Nanobody design against ribosomal protein uL18

The surface that the nanobody covered on large ribosomal subunit protein uL18, from Candidatus Paceibacterota, was mostly helical. It had a hydrophobic patch of leucine and alanine, a rim of lysines and glutamates, and a lysine-rich loop along one side. All structures and binding outcomes here were computed, not measured.

Target sequence: MAKSFHHLTTAQLRQNRVRANMHGTAERPRLSVSRSNKHLSVQAIDDDAGVTIVGMSDKQLAKKKTTKTEAGKLLALALGKALIEKKIKKASFDRGKNAYLGRIRSFAESVREAGIKV

Starting nanobody: QVQLVETGGGLVQPGGSLRLSCAASGFTFSSYLMGWARQVPGKGLEWVSYISSSGLTIYQSSVKGRFTISRDNAKSTVYLQMNSLKPEDTAVYYCARDTLGFIINGGKGSKTYWGQGTQVTVSS

The predicted pose of the binder on its target:
Amino acid sequence: MAKSFHHLTTAQLRQNRVRANMHGTAERPRLSVSRSNKHLSVQAIDDDAGVTIVGMSDKQLAKKKTTKTEAGKLLALALGKALIEKKIKKASFDRGKNAYLGRIRSFAESVREAGIKV
Amino acid sequence: QVQLVETGGGLVQPGGSLRLSCAASGFTFSSYLMGWARQVPGKGLEWVSYISSSGLTIYQSSVKGRFTISRDNAKSTVYLQMNSLKPEDTAVYYCARDTLGFIINGGKGSKTYWGQGTQVTVSS
């Protein structure tokens, strides 16, 4: 059976429009962020080519005596370095299903400190 | 060529302090992330601290609150102030440039430059 448009809430409709408007390119990739209680992951996506340019997570960092705050900073610095090495200096954040929370906002701020225009 | 020279190691009692220095040359120091790692006896290398070119600092959990990393771009020098030292801090300490690949990928595909190391021994 086809899903009716009338089954979506106002919040779901707003979220769908935000995702539909986010589009990554090779020059300005889309940063897709996923989080759990313990881990943060990020992908830099070129939607035109259908590829992930860079993908990283802080899972290895947790095994190296790293607090959640420090892991977020490390991940942001590592992502920024990887993007700059590929001559990419700007990106856009796509929060996806995740609310803009302290860890996500702090991560975005650290990506800017790593030299990426977001 | 990149050169990193560590100084400041030595023997110290538990609870004591040491300040490590790393003189850097052969590259534009102010543009690079710098850091410290240590080789603990009988174990592999582990990271200790980083400082980005803009001064963002990062510490491993076992040293946070006791160690302070800093840099002086005019002198091309990175420092590690180590306070409240414990026997488990005994290691050879290495200054490093571009250490993020070491941490994220275990050293794979990263061009990390290391100094020769300075011995720190914490013992009564």
């Amino acid at each position: 059976m086809a899903k009716s448009f009338h089954h979506l809430t106002t919040a779901q409709l707003r979220q769908n429009r935000v995702r539909a408007n986010m589009h990554g390119t090779a020059e300005r990739p889309r940063l897709s962020v996923s989080r759990s209680n313990k881990h943060l992951s990020v992908q830099a996506i070129d939607d035109d080519a259908g590829v992930t340019i860079v993908g990283m997570s802080d899972k290895q960092l947790a095994k190296k005596k790293t607090t959640k705050t420090e892991a977020g900073k490390l991940l942001a610095l590592a992502l920024g370095k990887a993007l700059i090495e590929k001559k990419i200096k700007k990106a856009s954040f796509d929060r996806g299903k995740n609310a803009y929370l302290g860890r996500i906002r702090s991560f975005a701020e650290s990506v800017r400190e790593a030299g990426i225009k977001v | 060529q990149v050169q990193l020279v560590e100084t400041g190691g030595g023997l110290v009692q538990p609870g004591g302090s040491l300040r490590l220095s790393c003189a850097a040359s052969g590259f534009t120091f102010s543009s690079y992330l710098m850091g410290w790692a240590r080789q603990v006896p009988g174990k592999g290398l582990e990271w200790v601290s980083y400082i980005s070119s803009s001064g963002l600092t990062i510490y491993q959990s076992s040293v946070k609150g006791r160690f302070t990393i800093s840099r002086d771009n005019a002198k091309s020098t990175v420092y590690l102030q180590m306070n409240s030292l414990k026997p488990e801090d005994t290691a050879v300490y290495y200054c490093a440039r571009d250490t993020l690949g070491f941490i994220i990928n275990g050293g794979k595909g990263s061009k990390t430059y290391w100094g020769q190391g300075t011995q720190v021994t914490v013992s009564s």

In the starting model, the binder's CDR2 lay against target Glu70, Lys73, Leu74 and Leu77, while CDR3 reached target Leu61, Leu77 and Ala78. The framework held the target loop, with binder Glu46 forming a salt bridge to target Lys65 and binder Trp47 resting on target Lys64 and Thr66. Each design was made from the best one so far, called the parent sequence.

Ser54 to Gly, in CDR2, improved predicted affinity over the starting sequence and was carried forward. Both residues only grazed target Glu113, but binder Leu56 gained contact with target Ser110, while some packing on target Leu61 and Leu74 was lost. Glycine's backbone freedom may have let the loop settle differently.

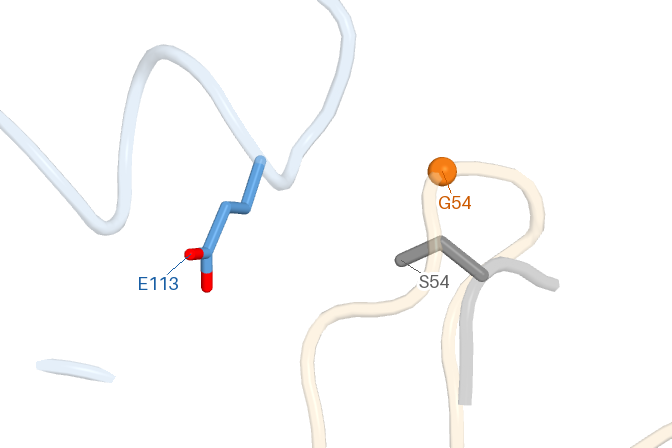
Ser54 to Gly near target Glu113, with the old side chain gray, the new residue orange and the target blue. These views use one predicted model apiece and draw its polar contacts as dashes; the text goes by what most predictions agree on, which may be fewer bonds.

The design combining Leu56 to Arg, Ile58 to Phe, Tyr59 to Val and Asn105 to Leu was predicted to be strongly detrimental. No reliable binding arrangement emerged. Binder Leu56 and Ile58 had both rested on target Lys73, so added positive charge and bulk may have fitted poorly there, although no substitution could be blamed individually.

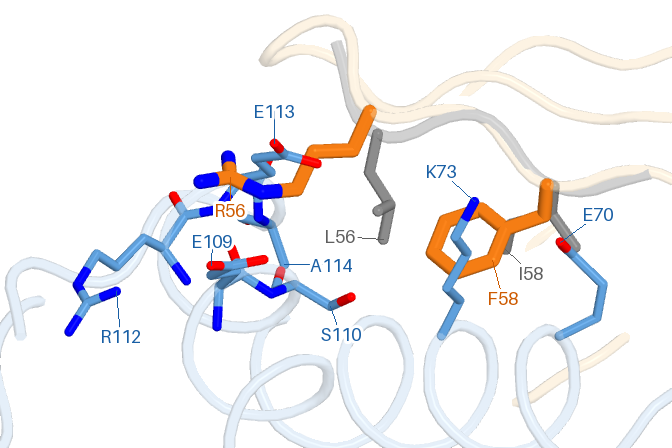
Leu56 to Arg and Ile58 to Phe, laid onto the parent's pose near target Glu70, Lys73 and Glu113.

With Leu33 to Val, Leu56 to Phe, Ile58 to Leu and Ile103 to Val, the nanobody was a far weaker predicted binder than the parent sequence. It could not be placed with confidence. Every replacement was still hydrophobic, which suggested that the packing around target Lys73 and Leu74 depended on shape as well.

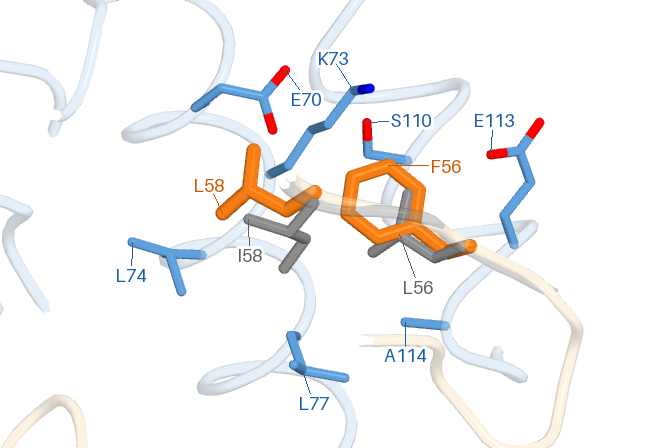
Leu56 to Phe and Ile58 to Leu, laid onto the parent's pose near target Lys73, Leu74 and Leu77.

Ile58 to Val left predicted affinity about the same, and the parent sequence stayed. The smaller branched side chain kept this CDR2 position's contacts with target Glu70, Lys73 and Leu74 and added Leu77. Binder Trp47 and Tyr50 also regained target Leu74, but the extra contacts brought no clear benefit.

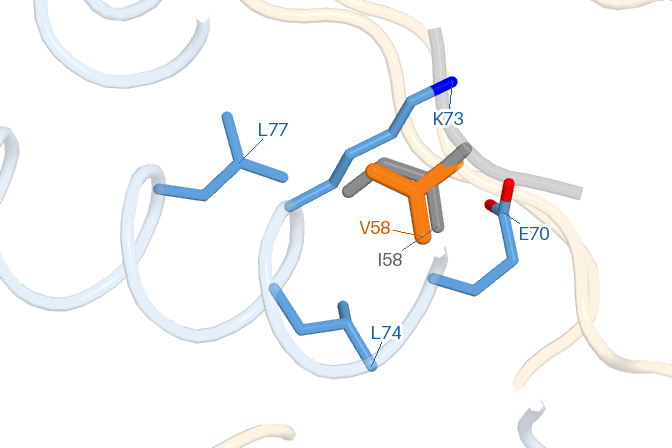
Ile58 to Val beside target Glu70, Lys73, Leu74 and Leu77.

The computed verdict on Asp98 to Ser, in CDR3, was strongly detrimental. The aspartate had made no steady target contact, yet the variant had no dependable pose. The contacts did not explain this; an effect on the loop's own shape was one possibility.

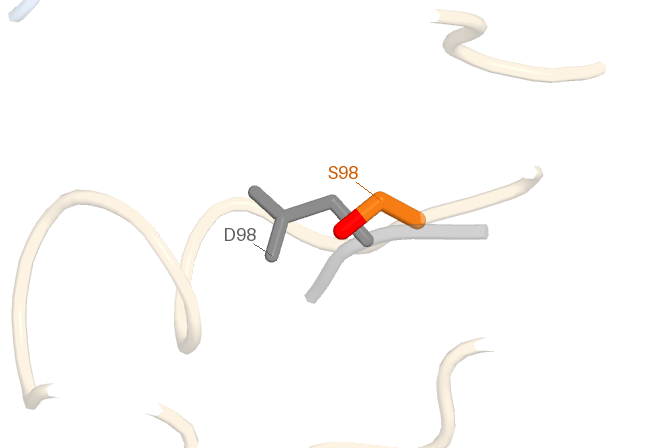
Asp98 to Ser, with no target residue close enough to be drawn.

Ser52 to Lys, Leu56 to Phe and Tyr59 to Trp together made a much weaker predicted binder than the parent sequence. Binder Ser52 had hydrogen-bonded to the backbone of target Glu113, and Leu56 had lain against the same residue. The variant's placement was uncertain, perhaps because the larger side chains crowded CDR2 away from the surface.

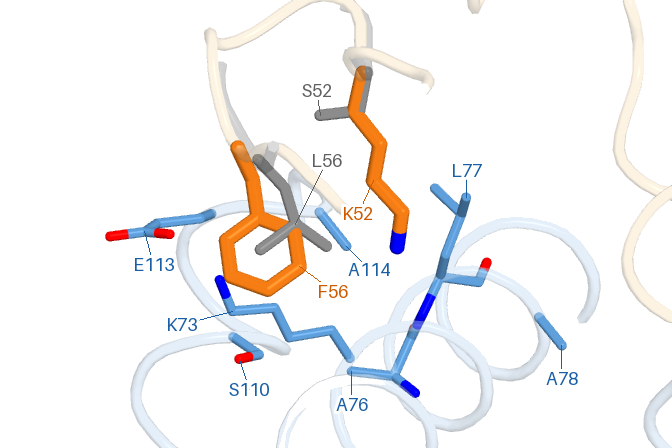
Leu56 to Phe and Ser52 to Lys, laid onto the parent's pose near target Leu77, Glu113 and Ala114.

Gly54 to Lys, Leu56 to Ser, Tyr59 to His and Leu100 to Ile brought a steep decline in predicted affinity. No convincing complex formed in the model. Binder Leu56 had touched target Lys73, Ser110 and Glu113, and binder Leu100 had covered target Leu77, Ala78 and Lys81, so packing may have suffered in both loops at once.

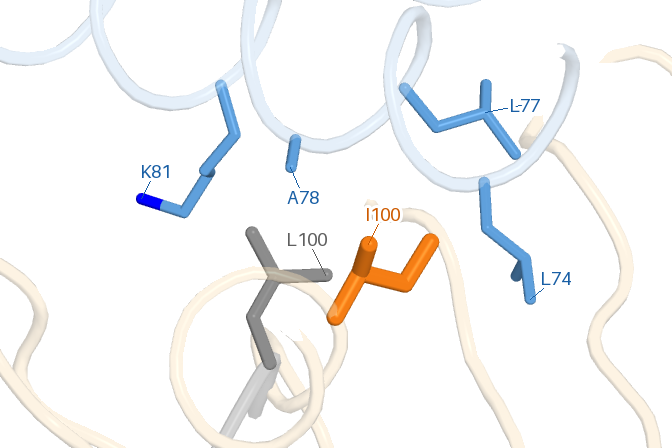
Leu100 to Ile near target Leu74, Leu77, Ala78 and Lys81.

The combination of Leu56 to Lys, Tyr59 to His, Leu100 to Tyr and Ile104 to Leu was computed to be very harmful. It put a positive charge at a position next to target Lys73 and reshaped CDR3 side chains that had met target Leu61 and Ala78. Either could have contributed, but there was no trustworthy pose to examine.

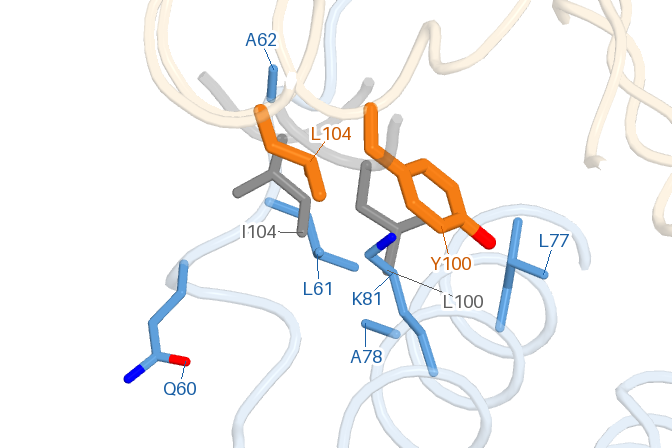
Leu100 to Tyr and Ile104 to Leu, laid onto the parent's pose near target Leu61, Ala78 and Lys81.

Ser53 to Ile, Ile58 to Val, Ile104 to Tyr and Asn105 to Pro gave a stronger predicted binder, which became the parent sequence. Binder Ile53 reached target Gly115, where serine had made no lasting contact. Binder Tyr104 kept target Leu61, added Met56 and Ala78, and both packed against and hydrogen-bonded to target Gln60. Binder Pro105 hardly met the target but may have stiffened CDR3, where Ile103 gained a backbone hydrogen bond to target Ala62. The credit belonged to the set as a whole.

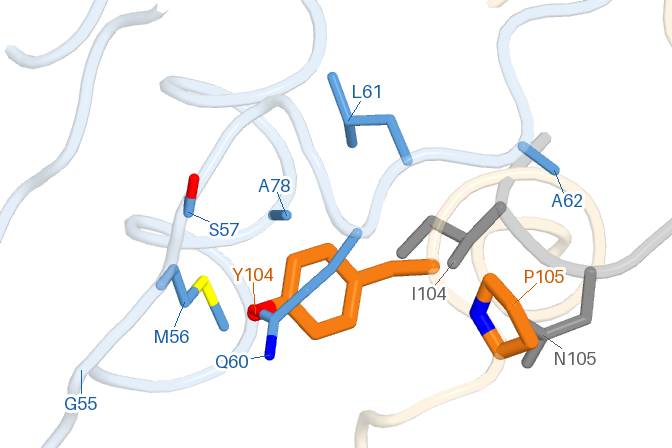
Ile104 to Tyr and Asn105 to Pro beside target Met56, Gln60, Leu61 and Ala62.

Leu56 to Gly lowered predicted affinity relative to the parent sequence. The leucine had spanned target Lys73, Leu77, Ser110 and Glu113, whereas glycine only brushed Glu113. Removing this side chain probably left a gap between the two target helices unfilled.

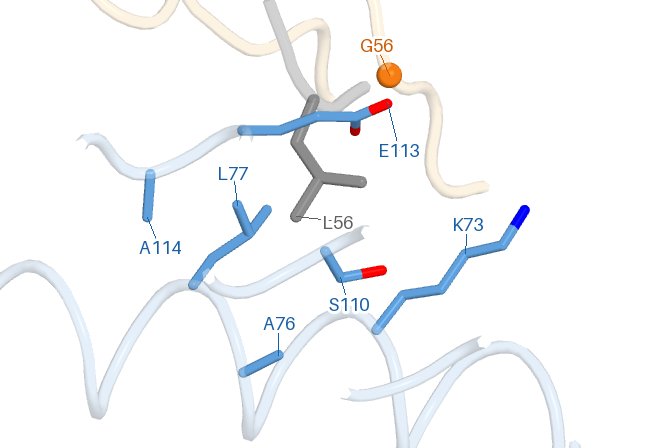
Leu56 to Gly among target Lys73, Leu77, Ser110 and Glu113.

For Tyr50 to Val, Gly54 to Val, Tyr59 to Leu and Tyr104 to Glu, the predicted effect was severely detrimental. Binder Val50 still met target Leu74 and Leu77, but Glu104 lost the tyrosine's packing and hydrogen bond and merely skimmed target Met56. Hydrogen bonds from binder position 59 to target Glu70 and from binder Ser61 to target Lys65 also disappeared. A carboxylate facing a largely nonpolar patch was a plausible part of the cost.

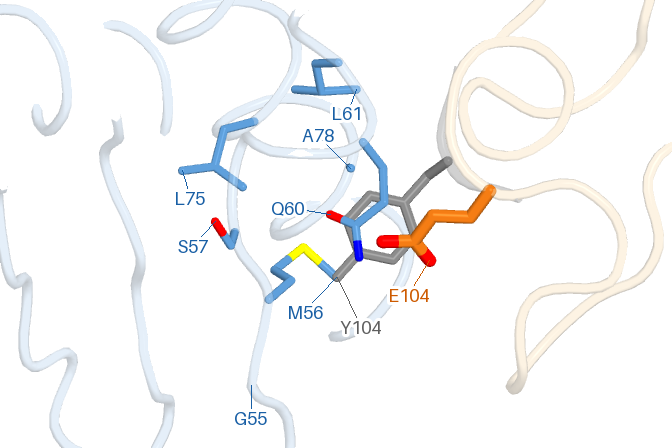
Tyr104 to Glu near target Met56, Gln60, Leu61 and Ala78.

Set against the parent sequence, the design with Ile53 to Tyr, Gly54 to Asp, Tyr104 to Ile and Pro105 to Ile was expected to bind far more weakly. Its position on the target was unresolved. Binder Gly54 had shared a backbone hydrogen bond with target Glu113, so an aspartate there may have been repelled, though its effect was not isolated.

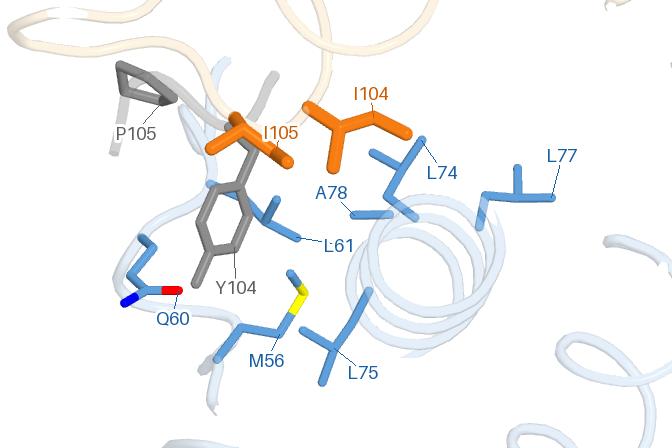
Tyr104 to Ile and Pro105 to Ile near target Met56, Gln60, Leu61 and Ala78.

Ser52 to Glu, Tyr104 to Phe, Pro105 to Phe and Ser110 to Trp sharply reduced predicted affinity. The model found no secure placement. Binder Ser52 had bonded to the backbone of target Glu113, and the backbone of binder Ser110 to target Glu85. Charge or bulk beside those glutamates may have been disruptive, and Phe104 lacked the tyrosine's hydrogen-bonding hydroxyl.

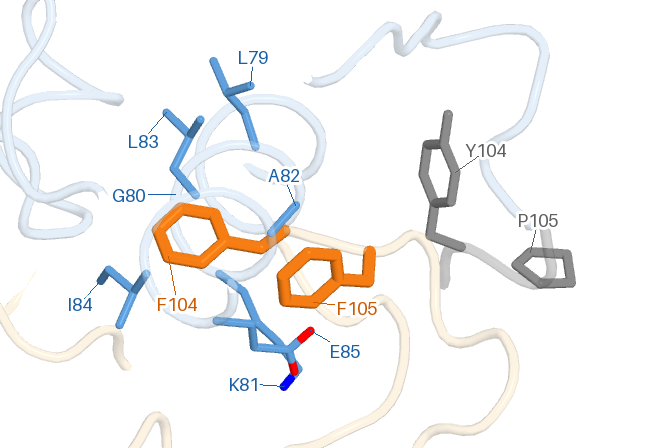
Tyr104 to Phe and Pro105 to Phe, laid onto the parent's pose, with target Lys81, Ala82 and Glu85.

Ile103 to Phe, in CDR3, was detrimental in the prediction. The isoleucine had rested on target Leu74 and made a backbone hydrogen bond to target Ala62; the ring met target Leu61 instead. Neighbouring binder Tyr104 lost its hold on target Gln60 and Ala78, suggesting that the larger residue displaced the loop.

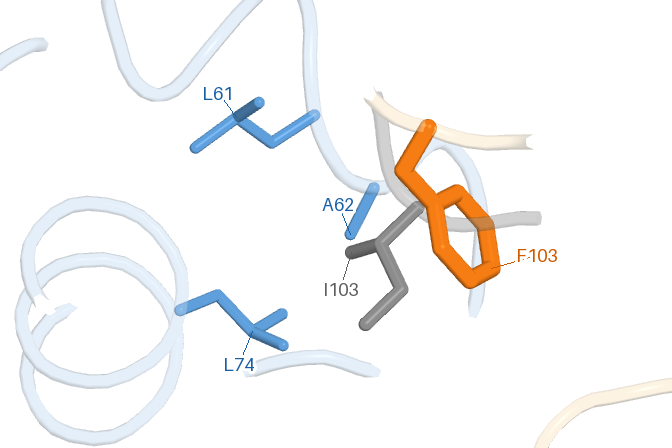
Ile103 to Phe beside target Leu61, Ala62 and Leu74.

Asp98 to Ser, Thr99 to Gly and Tyr104 to Ile made a stronger predicted binder than the parent sequence, and all were kept. Binder position 98 exchanged a salt bridge with target Lys81 for a backbone hydrogen bond. Binder Ile104 covered target Met56, Gln60 and Ala78 without the tyrosine's hydrogen bond. Elsewhere, binder Leu33 gained target Lys81, and binder Trp47 gained target Lys64 and Thr66. Since Asp98 to Ser alone had been very damaging in an earlier parent, its effect apparently depended on its surroundings, possibly including the flexible Gly99.

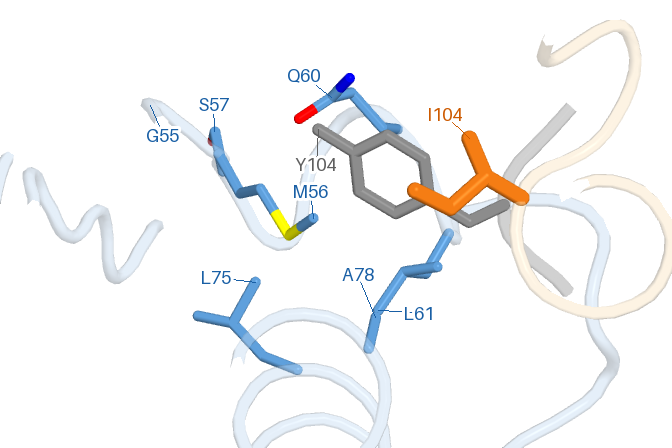
Tyr104 to Ile beside target Met56, Gln60, Leu61 and Ala78.

Ile53 to Gln, Ser98 to Asp, Ile104 to Phe and Ser110 to Gly produced a decline in predicted affinity. Binder Gln53 lost the packing on target Ile84 and Gly115, and binder Gly110 lost the hydrogen bond to target Glu85. These losses may have outweighed the restored salt bridge to target Lys81 and the ring's new contacts with target Leu61 and Leu74.

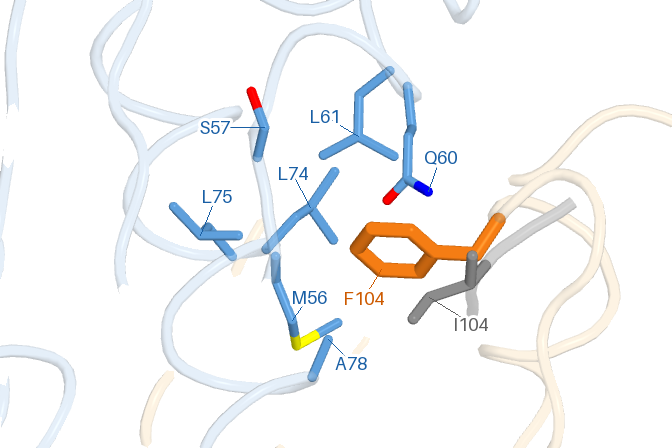
Ile104 to Phe among target Gln60, Leu61, Leu74 and Ala78.

The best design overall carried Ser53 to Ile, Ser54 to Gly, Ile58 to Val, Asp98 to Ser, Thr99 to Gly and Asn105 to Pro, with position 104 back at its original isoleucine. It was predicted to bind far better than the start, and its interface was modelled with confidence.

Final nanobody: QVQLVETGGGLVQPGGSLRLSCAASGFTFSSYLMGWARQVPGKGLEWVSYISIGGLTVYQSSVKGRFTISRDNAKSTVYLQMNSLKPEDTAVYYCARSGLGFIIPGGKGSKTYWGQGTQVTVSS

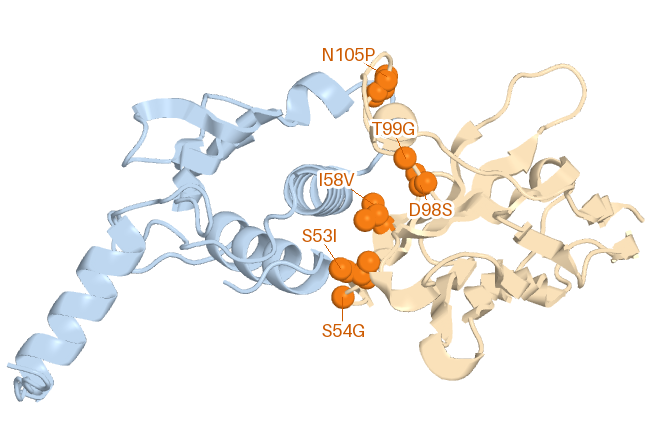
The whole final complex, with the target pale blue, the binder pale orange and side chains that differ from the start as orange spheres.

The predictions favored a closely fitted hydrophobic cover over target Leu74, Leu77 and Ala78, supplied by binder Tyr50, Leu56, Leu100 and Ile103. Single substitutions supported leucine over glycine at binder position 56 and isoleucine over phenylalanine at 103, while valine and isoleucine served about equally at 58. Position 104, facing target Met56 and Gln60, accepted isoleucine or tyrosine in suitable company. Glycine was favored over serine at 54, whereas Ile53, Ser98, Gly99 and Pro105 were supported only in combinations.

Around that core, the favored model kept polar links from binder Ser52 to target Glu113, from binder Ser110 to target Glu85, and from framework Glu46, Trp47 and Ser61 to the target's lysine-rich loop. Designs that added charge or several bulky residues to the CDR2 contact face, or put glutamate at 104, were predicted to fare badly, although those changes always came with others. The predictions also argued against changing binder position 98 without regard to the rest of CDR3, even where it seemed not to touch the target.